# Designing a nanobody against OB0413

The target is the putative metal-dependent hydrolase OB0413 from Oceanobacillus iheyensis.

Target sequence: MDVRFPIGKLQVPEKVTIEDIHEWLKQIETYTNRLGETVNSLNDEELSKTYREGSWDIRQLVHHIADSQLNMYQRLKLALTDESPTVPAFDQEKWAIQPDTNLPVETSIKMLEGINERIVSLGYRLTEEQLDQSFVHQINGEISVASKVAKLAWHEEHHLAHIKIALSNNSGS

Starting nanobody, numbered sequentially along the chain: QLQLQESGPGLVKPSETLSLTCTVSGGSISRGSYYWGWIRQPPGKGLEWIGHIYTSGSTYYNPSLENRVTISVDTSKNQFSLKLSSVTAADTAVYYCAREGYDIKWGYSFDYRGQGTLVTVSS

Predicted structure:
């Protein structure tokens, strides 16, 4: 198993259906509670564990998940409200070392509660035509609404897998 | 230990509404990590997913049934329910209530299921 991609890389079907969207939304809908059940009772020593040498620790991962969902949710709404708007890249390494990432993981769990509920509500109301609407990422180019919903679900699960690997590491105590 | 138990009438007349309740014990249906759902198995056939409900009240139904299905939750009684309207003989089946949990390796699956209750649609 490649610990950098414990659930593999994101795979988006060539043609995304509304049913595909609904399957991803089901992952998002329960996610915040599943993450909270994994991390809310962890002490500082546990939160300092890493999934590989040089990686972010669990505290950083939780805050990163929230930052990423917030950014991707904003991009999703921009794609639906504007005509292929350009969005900035964000430097996740620099975001992960800002002082607010020293806060309890609860703060990001609270953010995710609202953000993921909004994503799910919006997602279940998407039409087939809206799936092809897009935004333009400064580095990655044009990204569709459909692809972004897939990424929203995958990214959260990707990092929850990292957290679970970190928790299983005896030497990372 | 989490247990699910179906209850409701075993005989329903054609055109009427099938109504079942699932009582959950040993755990809370308010936990936001799970869906609470209904499946059925007609005689001699495979399992058919009917739908599920999330703690928010949001529902998801099998498209082939969605115009006739209502699933609801009563958190004060730790119960959720199924109503299937305008039944015909084709709706005769063993009905199960179940919990759906997500696993990264297997996806959503039924990790707890009731013993099932036979509902016969007959004059």
């Amino acid at each position: 198993m490649d610990v950098r991609f414990p659930i593999g890389k994101l795979q988006v079907p060539e043609k995304v259906t509304i049913e595909d969207i609904h399957e991803w939304l089901k992952q998002i809908e329960t996610y915040t509670n599943r993450l909270g059940e994994t991390v809310n009772s962890l002490n500082d020593e546990e939160l300092s564990k890493t999934y590989r040498e040089g990686s972010w620790d669990i505290r950083q991962l939780v805050h990163h998940i929230a930052d990423s969902q917030l950014n991707m949710y904003q991009r999703l709404k921009l794609a639906l409200t504007d005509e292929s708007p350009t969005v900035p890249a964000f430097d996740q390494e620099k975001w992960a070392i800002q002082p607010d990432t020293n806060l309890p993981v609860e703060t990001s769990i609270k953010m995710l509660e609202g953000i993921n509920e909004r994503i799910v509500s919006l997602g279940y109301r998407l039409t087939e035509e809206q799936l092809d609407q897009s935004f333009v990422h400064q580095i990655n180019g044009e990204i569709s609404v459909a692809s972004k919903v897939a990424k929203l679900a995958w990214h959260e699960e990707h990092h929850l897998a990292h957290i679970k690997i970190a928790l299983s590491n005896n030497s990372g105590s | 230990q989490l247990q699910l138990q179906e209850s409701g009438p075993g005989l329903v007349k054609p055109s009427e509404t099938l109504s079942l309740t699932c009582t959950v014990s040993g755990g809370s249906i308010s936990r936001g990590s799970y869906y609470w759902g209904w499946i059925r198995q007609p005689p001699g056939k495979g399992l058919e997913w009917i739908g599920h409900i999330y703690t928010s009240g949001s529902t998801y139904y099998n498209p082939s049934l969605e115009n006739r299905v209502t699933i609801s939750v009563d958190t004060s009684k730790n119960q959720f329910s199924l109503k299937l309207s305008s039944v015909t003989a084709a709706d005769t089946a063993v009905y199960y209530c179940a919990r759906e949990g997500y696993d990264i390796k297997w996806g959503y699956s039924f990790d707890y299921r009731g013993q099932g209750t036979l509902v016969t649609v007959s004059s």

All structures and binding outcomes here are computed predictions, not experimental measurements.

## CDR3 and the target's helical face

Candidate 1. Does binding go down after the binder substitution Tyr108Trp?

Result: No, predicted binding stays about level, and the starting design remains the reference, the best design so far.

In CDR3, Tyr108 rests against target Lys26 and hydrogen-bonds to its backbone and to target Thr30. Tryptophan gives up those bonds but lies against both residues, while the backbone of binder Gly32 gains a hydrogen bond to target Asn33. The gains may simply offset the losses.

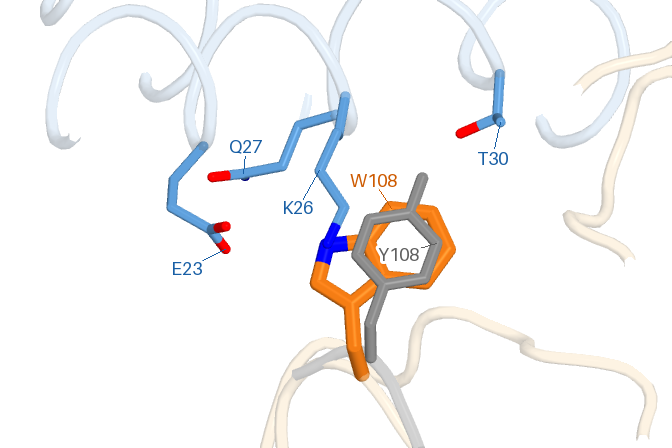
Tyr108Trp near target Glu23, Lys26, Gln27 and Thr30, with the old side chain gray, the new one orange and target residues blue. Throughout, dashed lines are the polar contacts of just the one model drawn; some don't hold up in repeat predictions, and the text doesn't count them.

Candidate 2. Does Arg31Ser + Ser56Arg + Ile104Arg disrupt association with the target?

Result: Probably yes; predicted association appears weaker, so the reference stays.

In CDR1, position 31 loses its salt bridge to target Glu37. In CDR2, Ser56 grazes target Glu29, whereas Arg56 finds no lasting partner, although binder Ser58 gains a hydrogen bond to Glu29. In CDR3, Arg104 stays against target Ile7 but trades Glu157 for Ala161. The lost salt bridge is a plausible cost, but no substitution is tested alone.

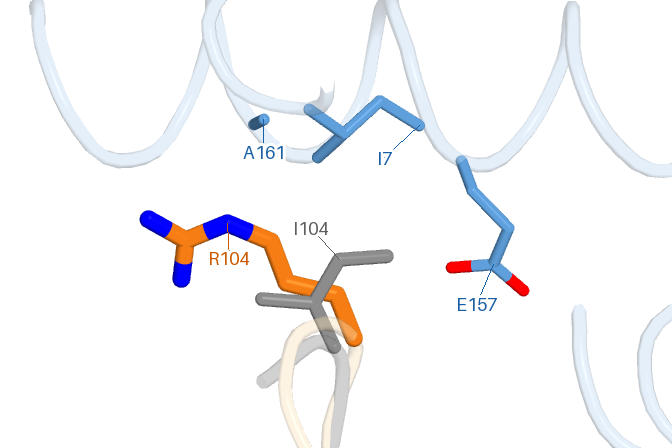
Ile104Arg with target Ile7, Glu157 and Ala161.

## The CDR1 and CDR2 contacts

Candidate 3. Arg31Ser + His52Glu would impair recognition of the target. True?

Result: True, predicted recognition is far worse, and neither substitution is kept.

In the reference, Arg31 pairs with target Glu37, and His52 in CDR2 leans on target Lys26. Glutamate might seem a natural partner for that lysine, yet this binder cannot be placed reliably on the target. Losing the histidine ring may matter, though its effect is not separated from that of Arg31Ser.

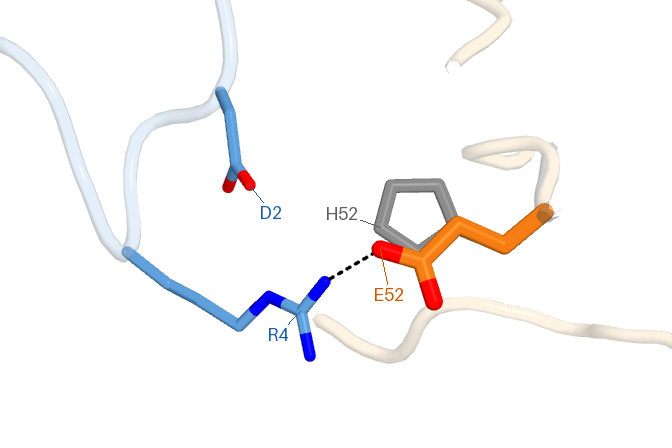
His52Glu, with the old binder overlaid on the new pose and target Asp2 and Arg4 drawn.

Candidate 4. Suppose the budget covers only variants that improve binding. Does Ser56His qualify?

Result: It doesn't; predicted binding drops sharply, and the reference stands.

Ser56 only brushes target Glu29, but with histidine there the binder has no trustworthy placement. A rigid ring may fit this part of CDR2 poorly, although so faint a contact does not explain so large a loss.

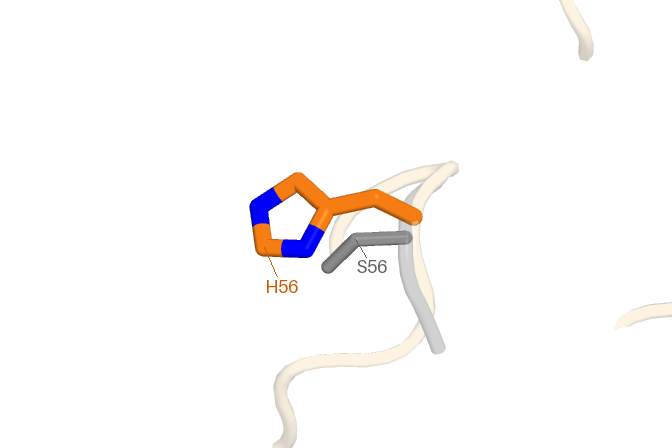
Ser56His, with the old binder overlaid on the new pose and no target residue near enough to draw.

Candidate 5. Does Arg31Ser + Lys105Arg hold the target more firmly than the reference does?

Result: No, slightly less firmly in the prediction, so the pair is dropped.

Serine hardly reaches target Glu37, with which Arg31 forms a salt bridge. Neither lysine nor arginine at CDR3 position 105 keeps in contact with the target, so the missing charge pair is the likelier cause.

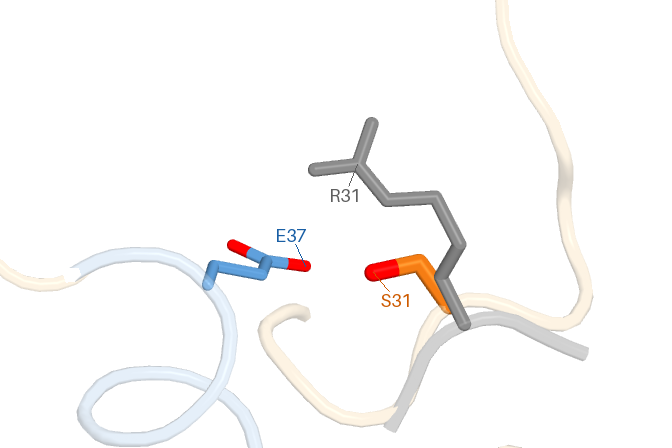
Arg31Ser with target Glu37.

## The middle of CDR3 and the interface rim

Candidate 6. Does Asp103Ser + Ile104Phe make the association less stable?

Result: No, the modelled association becomes slightly more stable, and this is the new reference.

Position 103 sheds a negative charge and has no regular target partner before or after. Ile104 touches target Ile7 and Glu157, while Phe104 rests on Ile7 alone. An aromatic ring plausibly suits this nonpolar loop residue, but either substitution could supply the gain.

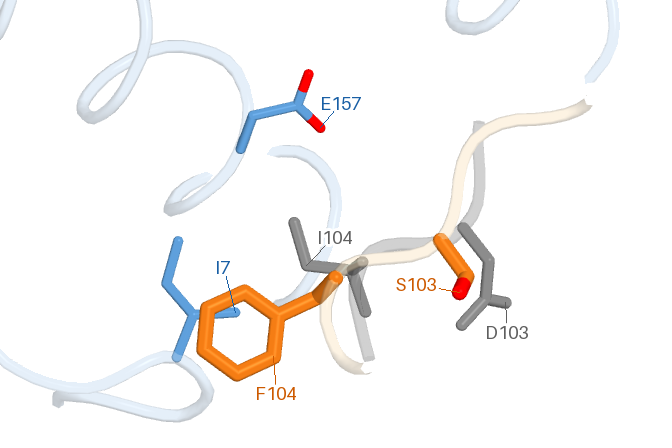
Asp103Ser + Ile104Phe with target Ile7 and Glu157.

Candidate 7. After Arg31Ser + Thr55Tyr + Ser56Arg + Trp106Arg, does binding go down?

Result: No, predicted binding rises slightly instead, and all four substitutions carry forward.

The salt bridge from position 31 to target Glu37 disappears, but Arg56 now forms one with target Glu117. Binder Ser58 gains a hydrogen bond to target Glu29 as binder Tyr60 loses one. Positions 55 in CDR2 and 106 in CDR3 make no sustained contact in either form.

The new charge pair may repay the old one. It is absent in candidate 2, so it seems to depend on the surrounding sequence.

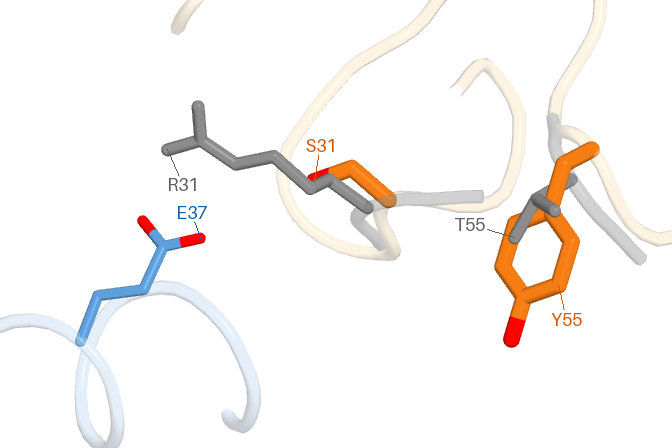
Arg31Ser + Thr55Tyr with target Glu37.

Candidate 8. Does Lys105Pro disrupt association with the target?

Result: Yes, predicted association weakens slightly, and the reference is unchanged.

Neither residue engages the target consistently, and binder Tyr60 regains its hydrogen bond to target Glu29. The contacts do not explain the dip. Proline restricts the backbone and may alter the shape of CDR3 in this setting.

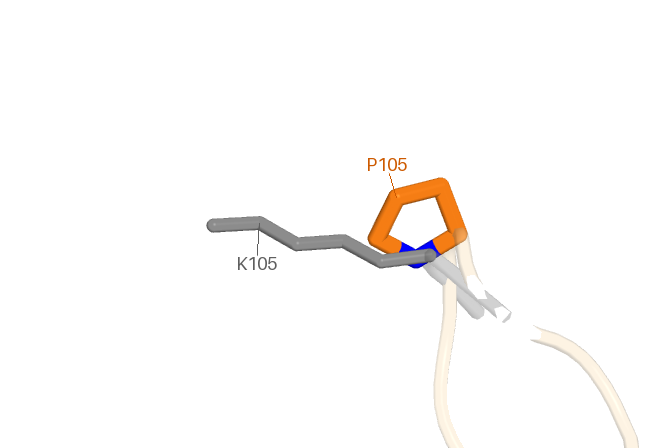
Lys105Pro, with no target residue close enough to show.

Candidate 9. Ser103Leu + Lys105Pro + Tyr108Trp would impair recognition. True?

Result: Not true; predicted recognition holds about steady, and the set is not adopted.

Positions 103 and 105 still lack stable target contacts. Trp108 exchanges tyrosine's hydrogen bonds for broader packing across target Lys26, Gln27 and Thr30, and binder Glu100 gains a salt bridge to Lys26. These contacts bring no net benefit in this combination.

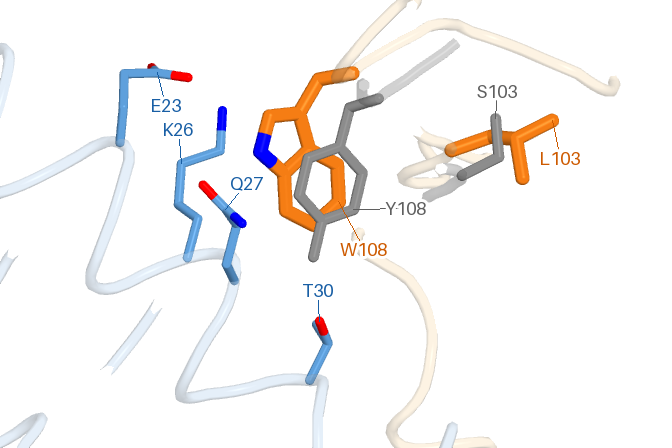
Ser103Leu + Tyr108Trp with target Glu23, Lys26, Gln27 and Thr30.

Candidate 10. If only improved binders merit the expense, does Glu66Gln + Lys105Pro qualify?

Result: It doesn't; computed binding is essentially flat, so the reference stays.

Framework position 66 loses a negative charge, but neither it nor position 105 has a persistent target contact before or after. A level outcome fits that picture.

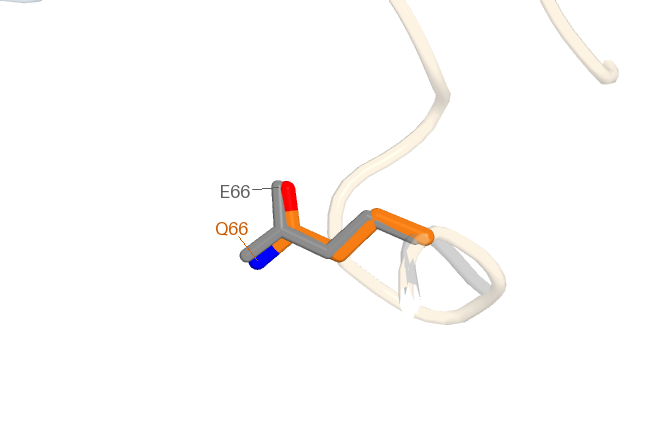
Glu66Gln, with no target residue within drawing range.

## CDR1, CDR3 and the surface around target Lys26

Candidate 11. Does Ser31Thr + Lys105Pro + Tyr108Trp leave the target more firmly bound than the reference does?

Result: Yes, it is predicted to bind more firmly, and it becomes the reference.

Thr31, like serine, only skims target Glu37, and Pro105 has no regular partner. Trp108 again replaces hydrogen bonds with a broad ring across target Lys26, Gln27 and Thr30. Binder Glu100 pairs with Lys26, while binder Tyr54 loses its packing against Thr30.

Candidate 9 gains the same contacts without improving and differs only at positions 31 and 103. The benefit therefore seems to depend on the combination.

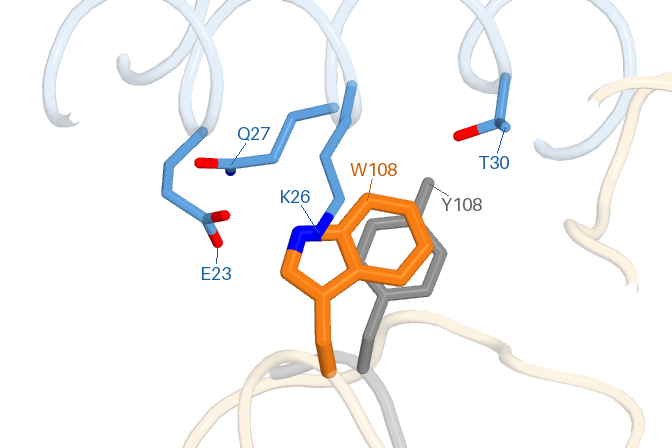
Tyr108Trp with target Glu23, Lys26, Gln27 and Thr30.

Candidate 12. Does Thr31Ser + Phe104Trp + Arg106Lys destabilize the association?

Result: No, predicted stability is about the same, and the reference is retained.

Position 31 remains at the fringe of target Glu37, and position 106 still holds nothing on the target. Trp104 sits against target Ile7 as phenylalanine does, so the larger ring appears to add little.

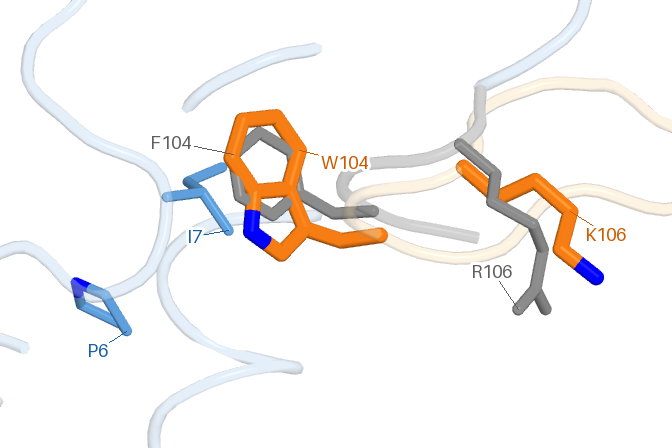
Phe104Trp + Arg106Lys with target Pro6 and Ile7.

Candidate 13. Does binding fall after the binder substitution Gly37Ser?

Result: No, predicted binding goes up slightly, giving a new reference.

This CDR1 position makes no lasting target contact as either residue, so contacts cannot account for the gain. Serine is less flexible than glycine and might steady the binder's own structure.

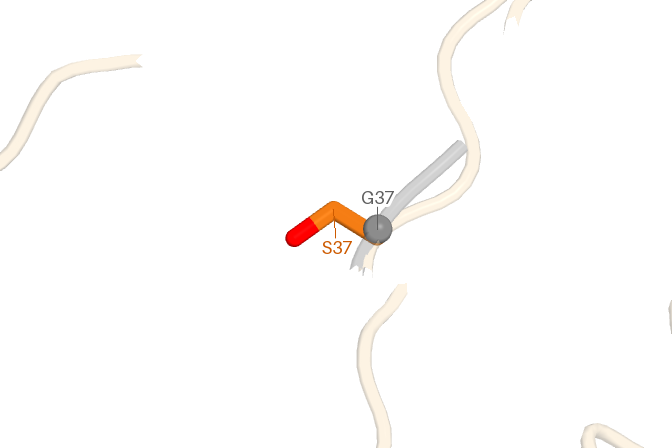
Gly37Ser, with no target residue near enough to appear.

Candidate 14. Does Tyr60Ile + Tyr102Arg disrupt association?

Result: No, predicted association is largely unaffected, and both tyrosines stay in the reference.

In CDR2, Ile60 keeps tyrosine's contact with target Tyr124 and adds His22 and Lys26. In CDR3, Arg102 loses the hydrogen bond to target Gln27 but still lies against Gln27 and Arg34. It forms salt bridges with target Glu23 and Glu157, although repulsion from Arg34 may offset them. Binder Ser58 also meets target Tyr124, and binder Phe104 shifts from target Ile7 to Ala161 and Lys164.

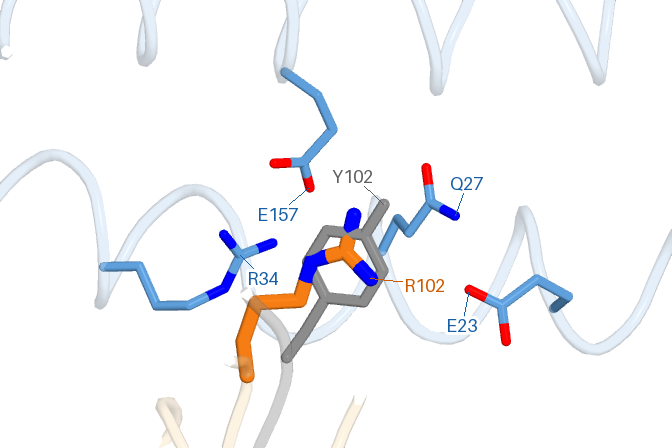
Tyr102Arg with target Glu23, Gln27, Arg34 and Glu157.

Candidate 15. Trp108Tyr would impair recognition of the target. True?

Result: True, predicted recognition is worse, so tryptophan stays.

Trp108 covers target Lys26 and Gln27, whereas tyrosine lies against Glu23 and Lys26 and hydrogen-bonds to the Glu23 backbone. Binder Glu100 loses its salt bridge to Lys26, and binder Tyr102 loses contact with target Glu157. Tryptophan may support these neighboring contacts in this version of CDR3, since it offers no advantage in candidate 1.

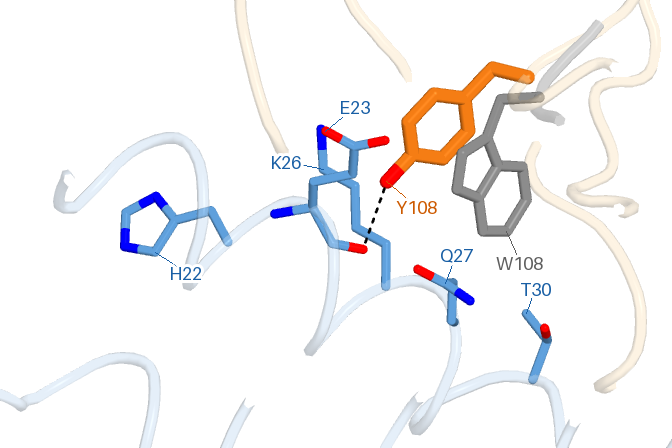
Trp108Tyr with target His22, Glu23, Lys26, Gln27 and Thr30.

## The whole interface

The best design overall is candidate 13: QLQLQESGPGLVKPSETLSLTCTVSGGSISTGSYYWSWIRQPPGKGLEWIGHIYYRGSTYYNPSLENRVTISVDTSKNQFSLKLSSVTAADTAVYYCAREGYSFPRGWSFDYRGQGTLVTVSS

It carries Arg31Thr + Gly37Ser + Thr55Tyr + Ser56Arg + Asp103Ser + Ile104Phe + Lys105Pro + Trp106Arg + Tyr108Trp. Its predicted binding is far better than that of the starting design, with moderate confidence in the modelled interface.

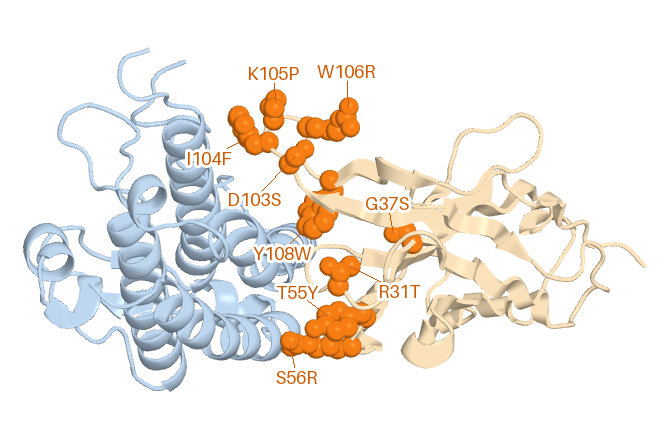
The final complex, with the target pale blue, the binder pale orange and side chains that differ from the start as orange spheres.

The predictions favor aromatic side chains along the target helix around Lys26. Binder Tyr35, His52 and Trp108 meet that lysine, Tyr35 and Tyr54 hydrogen-bond to target Glu29, and Tyr102 spans target Gln27, Arg34 and Glu157. Phe104 supplies a nonpolar partner for target Ile7. Polar partners complete the site: binder Glu100 with target Lys26, Arg56 with target Glu117, and Ser33 with target Glu37. Binder positions 33, 35, 54 and 100 are never varied, so their roles rest on modelled contacts alone.

The predictions also slightly favor serine at binder position 37. They disfavor histidine at 56, the pair Arg31Ser + His52Glu, and tyrosine at 108 in the final CDR3. Giving up Arg31 looks acceptable only alongside compensating changes, and extra salt bridges need not help when they bring a positive charge close to target Arg34.